Engineer: The target is a YqcC family protein from Shewanella.

Target sequence: MPYTSVLLLLNELEHALHRAGLWHSVAPKPQALASTAPFCCDTMSFDAWLQFIFLPRFTALLESGQPLPAMALAPMAEHVWGQQVEFAELISVITRLDDAVNAA

Starting binder: SEEEIREIRELLEKLRRYLEEKSIDPKVVRSLRRIVSKIAKIAKSFASPDNPEVFEIAYMILSYILYNLINFLERRAQ

Modelled complex:
């Protein structure tokens, strides 16, 4: 399946979040998940959103074998972390994920 | 789905209006205009979704980015 490289990059994203100290050990409360904005976008930081919303849903889409949407997470990563050199690896992984999804 | 597409268009327009405000640092405006340009191109490709599951993931990504940039700009306008 052409999604093998994307699955590997999702695993790399998880590891990059761990190495950056951004991986959360406690899941958000149900109230935060019931936000009025789509997919908790108004109550959740980008790193938490990646961990709790994006990664599970995108992995499920990959496993279903359906076509992938166009992706542009790298601009958001640059906005959030672009001024902090310690997050350069995390931004690089997200950029490569965007490229891999858009090439699929 | 038409409601979600209309929401994305409204969010993009709201974001563009905030970026035209003179009270915002020009460096911030320039940086966000590049992001908005990429998002707008992607939003156009999702205007006629053929697959509901694919559309919902695209909507998830676009809405997160748009709401967060708008909130960022609204706080700076305070």
């Amino acid at each position: 399946m052409p999604y093998t490289s994307v699955l590997l990059l999702l695993n790399e994203l998880e590891h990059a979040l761990h190495r950056a100290g951004l991986w959360h050990s406690v899941a958000p409360k149900p109230q935060a998940l019931a936000s009025t904005a789509p997919f908790c976008c108004d109550t959740m930081s980008f790193d938490a959103w990646l961990q709790f919303i994006f990664l599970p849903r995108f992995t499920a889409l990959l496993e279903s074998g359906q076509p992938l949407p166009a992706m542009a997470l790298a601009p958001m990563a640059e906005h959030v972390w672009g001024q902090q050199v310690e997050f350069a690896e995390l931004i690089s992984v997200i950029t490569r994920l965007d490229d891999a999804v858009n090439a699929a | 789905s038409e409601e979600e597409i209309r929401e994305i268009r409204e969010l993009l327009e709201k974001l563009r209006r905030y970026l035209e405000e003179k009270s915002i640092d020009p460096k911030v405006v320039r940086s966000l205009r590049r992001i908005v340009s990429k998002i707008a191109k992607i939003a156009k490709s999702f205007a006629s979704p053929d697959n509901p599951e694919v559309f919902e993931i695209a909507y998830m990504i676009l809405s997160y980015i748009l709401y967060n940039l708008i909130n960022f700009l609204e706080r700076r306008a305070q």

Analyst: All structures and outcomes here reflect a model's view of the interface, computed rather than measured.

Engineer: The binder's M60, in helix 3, packs against the target's W49, I53, F54 and R57. Does M60F undermine the starting design's predicted binding?

Analyst: Yes, severely, and the model can no longer place the binder with confidence. Methionine can bend to fit among those side chains, whereas a rigid ring probably cannot. The starting sequence remains the working design.

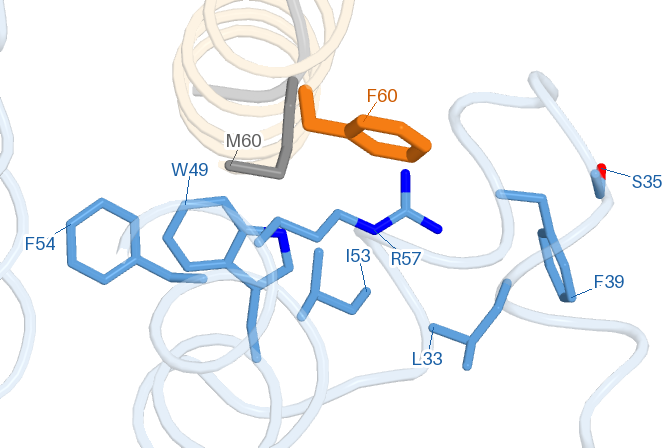
M60F, with the old side chain in gray, the new one in orange and target residues, including W49, I53, F54 and R57, in blue. Throughout, dashed lines are the polar contacts of just the one model drawn; the description keeps to bonds found in a majority of the models.

Engineer: Binder Y64, a turn further along, touches target C41, F46 and W49 and hydrogen-bonds to the backbone of M44 and F46. What would you anticipate from Y64V?

Analyst: A steep decline in predicted binding, with no reliable pose. Valine has neither the ring nor the hydroxyl, so it presumably gives up both the packing and the hydrogen bonds. Y64 stays.

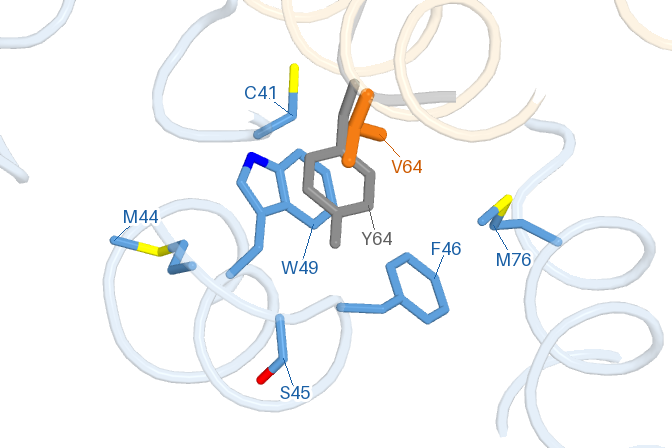
Y64V, with target C41, M44, F46 and W49.

Engineer: Binder P49 sits in a loop and has no lasting contact with the target. True or false: P49E is predicted to bind less tightly than the working design.

Analyst: False; it is predicted to bind more tightly, and joins the working design. The glutamate makes no lasting contact either. Elsewhere, binder I61 picks up target M71, while binder N68 loses its hydrogen bond to the backbone of target C41. A more flexible loop may let helix 3 settle differently, but the contacts don't clearly explain the gain.

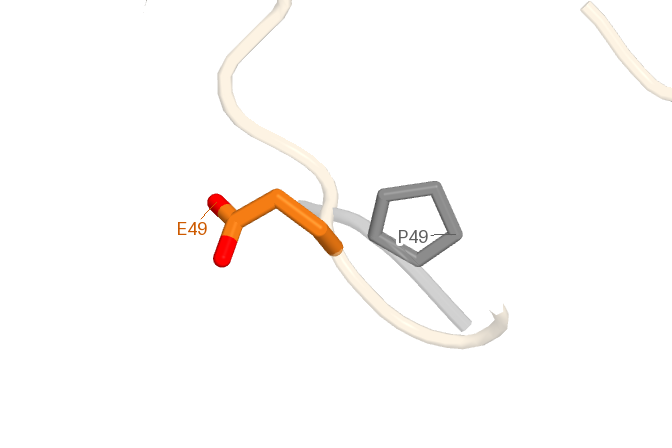
P49E, with no target residue near enough to be drawn.

Engineer: Binder E56, in helix 3, only grazes target F39. How does E56S stack up against the working design?

Analyst: Roughly level in predicted binding, so E56 is retained. Serine has no persistent contact, and binder M60 loses touch with F39. This position seems too peripheral for its length or charge to matter much.

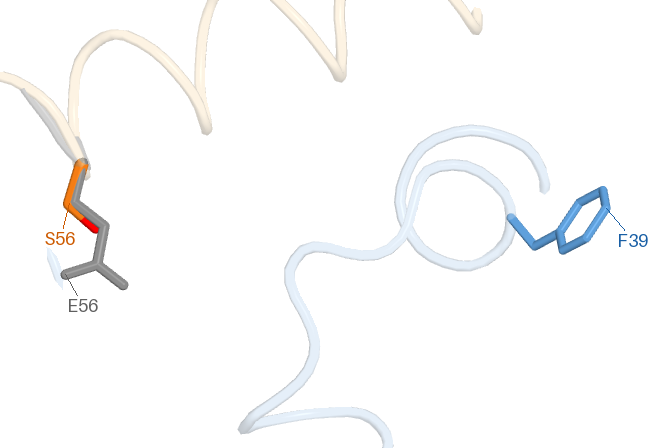
E56S, with target F39.

Engineer: In helix 2, binder I35 rests against target P75. I35S: good idea or bad idea?

Analyst: Bad idea; predicted binding drops, and we keep I35. Serine still touches P75, but the wider packing shifts. Binder K38, M60 and I65 lose target P75, F39 and M76 respectively, while binder A58, I61 and Y64 gain target P69, F58 and M76. A small polar side chain probably covers the nonpolar proline ring less well than isoleucine does.

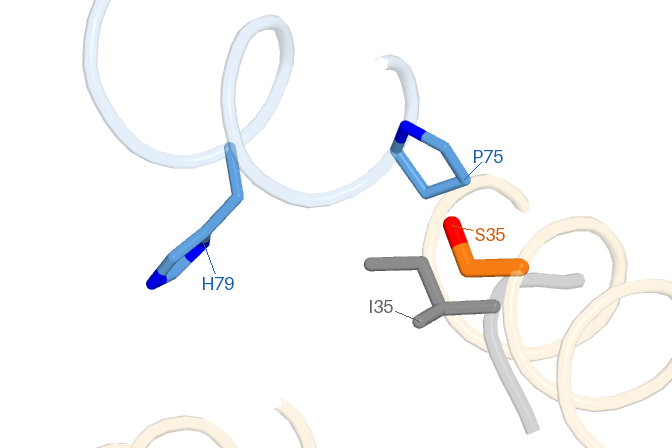
I35S, with target P75 and H79.

Engineer: Binder F72, late in helix 3, leans on target H79. Does F72E undermine what the working design does well?

Analyst: No, it builds on it in the prediction, and is carried forward. Glutamate hydrogen-bonds to H79, although binder I65 loses target M76 and binder L69 loses H79. Histidine can donate a hydrogen bond to a carboxylate, which seems to suit this spot better than ring packing.

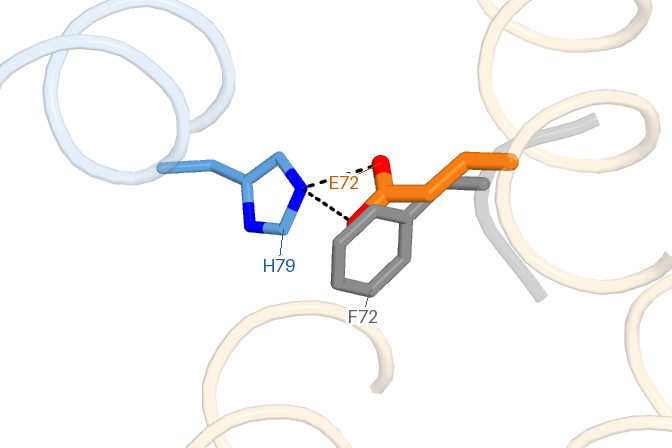
F72E, with target H79.

Engineer: The next candidate combines Y64H and E72K. Binder Y64 packs on target C41, F46 and W49 and bonds to the nearby backbone, while E72 bonds to target H79. What do you anticipate?

Analyst: A large decline in predicted binding, with no dependable pose, so neither is kept. Histidine may be too short to make tyrosine's backbone bonds, and lysine cannot accept a hydrogen bond from H79. Either substitution, or both, could be responsible.

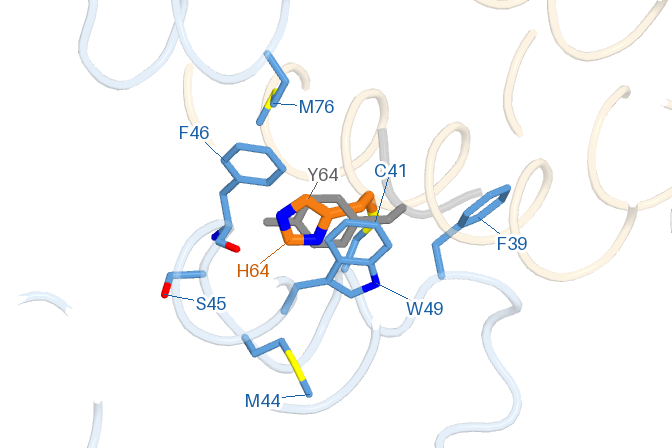
Y64H, with target C41, M44, F46 and W49.

Engineer: In the working design, binder M60 touches target I53 and R57. True or false: M60L is expected to bind less tightly.

Analyst: False; predicted binding is roughly equal, and M60 stays. Leucine keeps both contacts and adds target F39 and W49, so more contacts need not mean a better design. Taken with M60F, this suggests the site accepts a medium aliphatic side chain but lacks room for a ring.

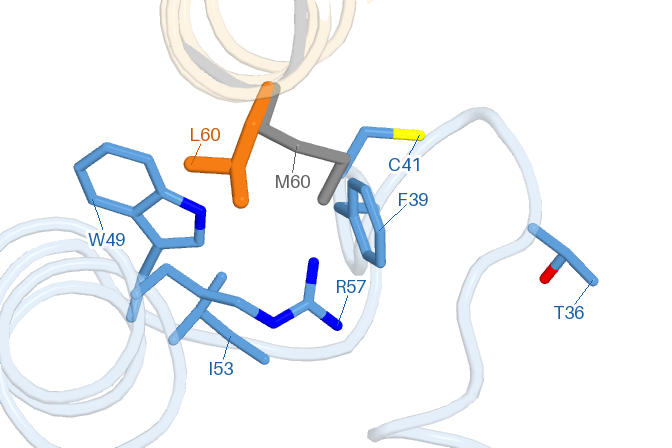
M60L, with target F39, W49, I53 and R57.

Engineer: Binder I57, in helix 3, lies against target R57, F58, L61 and P69. How does I57M compare with the working design?

Analyst: About level in the model, and it isn't adopted. Methionine touches the same residues. This mostly nonpolar patch apparently makes little distinction between these similarly sized hydrophobic side chains.

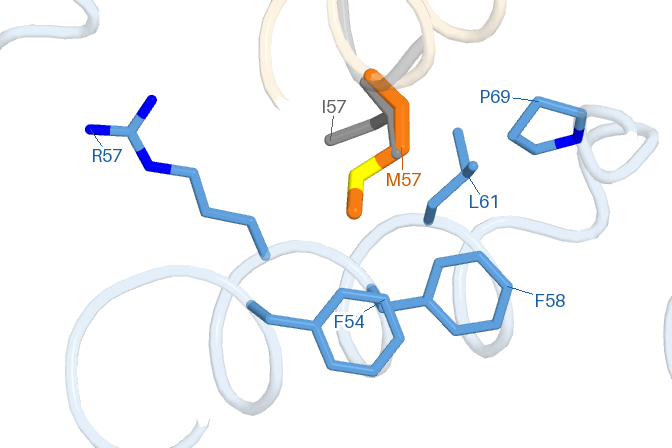
I57M, with target R57, F58, L61 and P69.

Engineer: Binder R34, in helix 2, just brushes target E78. Is R34K a good idea or a bad one?

Analyst: Neither, really. Predicted binding holds steady, and R34 remains. Lysine keeps the positive charge but forms no lasting contact. The arginine's contact is marginal in this design, so there is probably little to lose.

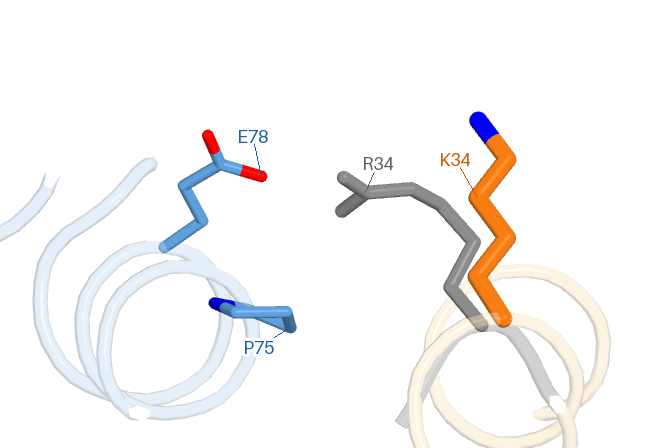
R34K, with target P75 and E78.

Engineer: Now I57F with N68A. Binder I57 packs on target R57, F58, L61 and P69, and binder N68, also in helix 3, on target M76. Does the pair undermine the working design?

Analyst: No, it improves predicted binding, and both substitutions are carried forward. Phenylalanine keeps isoleucine's partners and also reaches target F54 and M71, while alanine only skims target C41 and M76. The ring may fill the hydrophobic patch more fully, and alanine, which favors helices, may ease crowding. This candidate cannot separate the two effects.

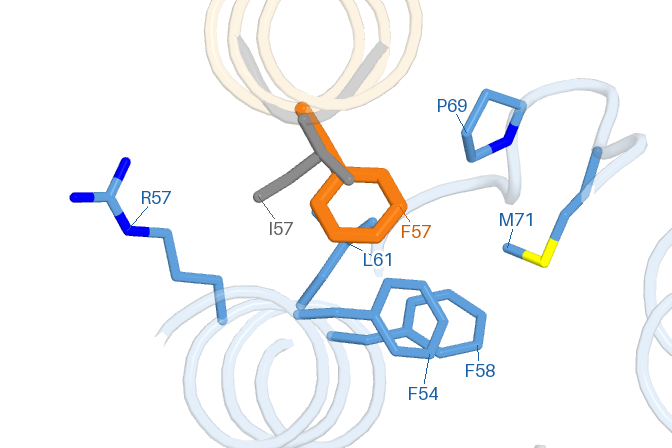
I57F, with target F54, R57, F58, L61, P69 and M71.

Engineer: Binder F57 now spans target F54, R57, F58, L61, P69 and M71. What would you expect from F57L alone?

Analyst: A decline in predicted binding, so F57 stays. Leucine loses F54 and M71, the very partners the ring adds. With A68 unchanged, this supports the idea that the ring's extra reach matters in its own right.

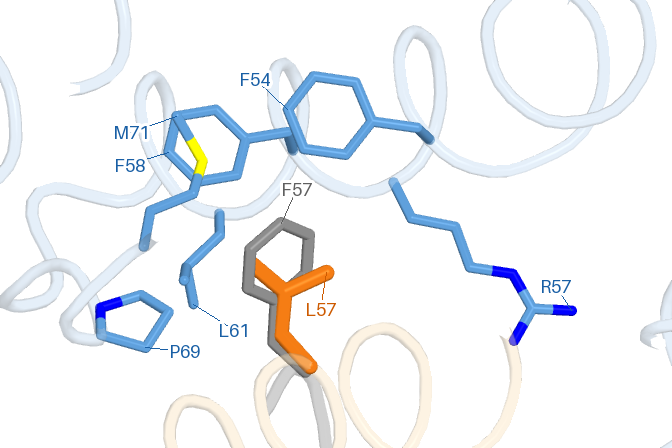
F57L, with target F54, R57, F58, L61, P69 and M71.

Engineer: Take Y64W with A68Q. Binder Y64 has its backbone hydrogen bonds and its packing on target C41, F46 and W49, while A68 lightly touches target C41 and M76. True or false: this candidate is predicted to bind less tightly.

Analyst: True, and both are dropped. Tryptophan keeps the packing and adds target F39 and M76, but loses the bonds to the M44 and F46 backbone. Glutamine packs on C41 and hydrogen-bonds to its backbone, and binder S63 loses target P38. The missing tyrosine bonds or the added bulk could explain it, but neither substitution is isolated.

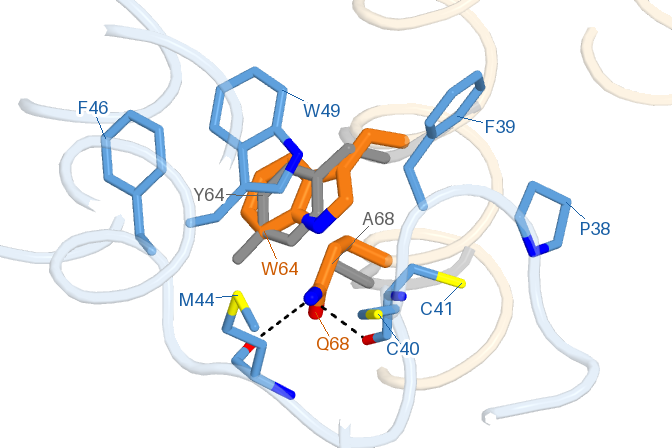
Y64W and A68Q, with target P38, F39, C41, M44, F46 and W49.

Engineer: In helix 3, binder E53 touches and hydrogen-bonds to target Q66, and binder I61 packs on target W49 and F54. How does E53A with I61M stack up?

Analyst: Roughly level by prediction, so the working design is unchanged. Alanine still touches Q66, without the bond. Methionine keeps W49 and trades F54 for target M71 and L73. Binder K38, S63 and Y67 lose target A72, P38 and C41 respectively. Both positions may be tolerant, or a gain at one may mask a loss at the other.

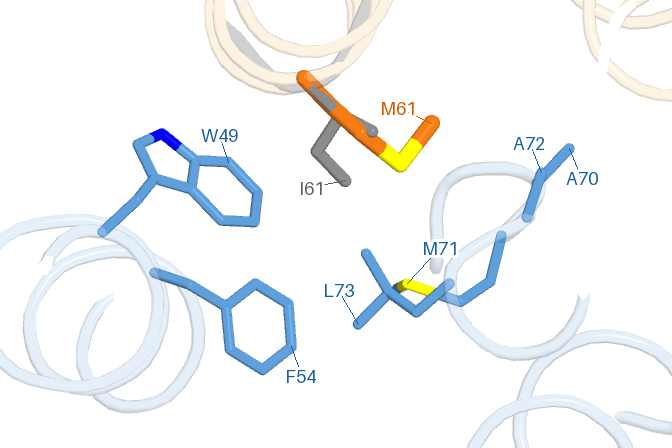
I61M, with target W49, F54, M71 and L73.

Engineer: Binder A68 makes only glancing contact with target C41 and M76. A68V: good idea or bad?

Analyst: Bad; modelled affinity falls, and A68 is kept. Valine packs against both residues, but binder S63 loses target P38, as it does in the candidate with glutamine here. Extra bulk may nudge helix 3 away from that target loop, and valine's branched shape is also less comfortable in a helix.

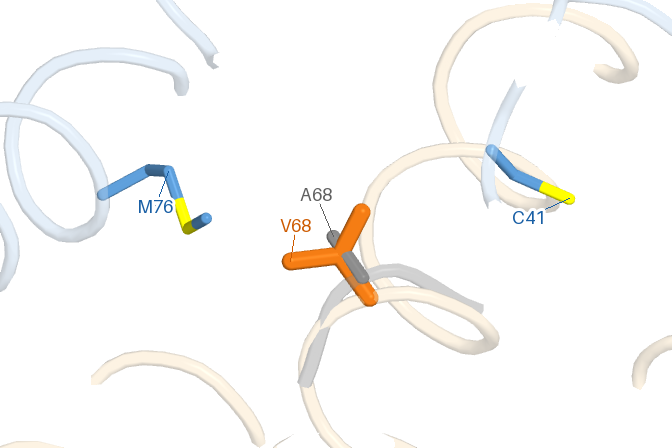
A68V, with target C41 and M76.

Engineer: Binder L32, in helix 2, packs on target H79, and binder E72 hydrogen-bonds to it. Does L32I with E72R undermine the working design?

Analyst: Yes, predicted binding is far weaker and the pose becomes uncertain, so neither is adopted. Arginine removes the hydrogen-bond acceptor, and isoleucine changes the shape presented to H79. Both candidates with a positive charge at 72 fare very poorly, but each carries another substitution, so the charge is only a suspect.

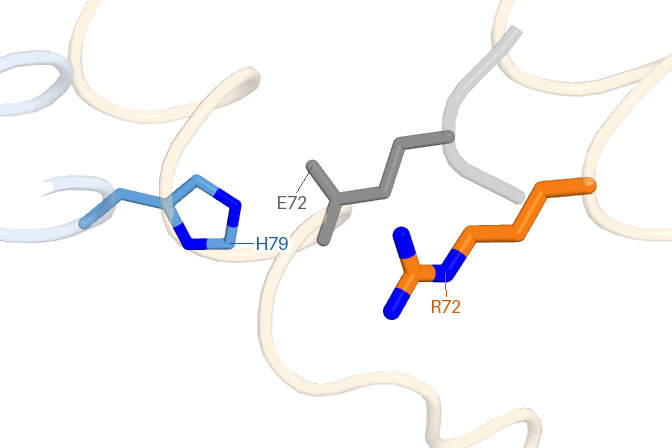
E72R laid onto the earlier design's pose, with target H79.

Engineer: Which design comes out best overall?

Analyst: The one carrying P49E, I57F, N68A and F72E. Its predicted binding is far better than the starting design's, and its interface is modelled with confidence.

Final binder: SEEEIREIRELLEKLRRYLEEKSIDPKVVRSLRRIVSKIAKIAKSFASEDNPEVFEFAYMILSYILYALINELERRAQ

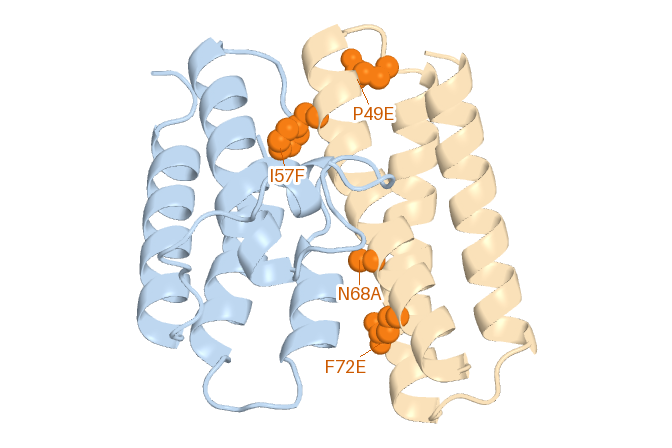
The whole final complex, with the target in pale blue, the binder in pale orange and the side chains that differ from the start as orange spheres.

Engineer: What does this target want from a binder?

Analyst: The predictions favor a hydrophobic face on helix 3, with each side chain sized to its site. Binder position 57 does best with phenylalanine, reaching across target F54, F58, L61, P69 and M71. Position 60 suits methionine or leucine beside target W49 and I53. Position 64 favors tyrosine, which both packs against target F46 and W49 and bonds to the backbone of M44 and F46. Position 68 does well with a small alanine.

Around target P75 and H79, they favor hydrophobic isoleucine at binder position 35 and a hydrogen-bonding glutamate at 72. Glutamate at loop position 49 also helps, apparently indirectly. Positions 34 and 56 tolerate the substitutions tried, although R34 forms a salt bridge with target E78 in the final model.

The predictions argue against phenylalanine at 60, replacing the tyrosine at 64, serine at 35, leucine at 57 and added bulk at 68. With less certainty, they also argue against a positive charge at 72.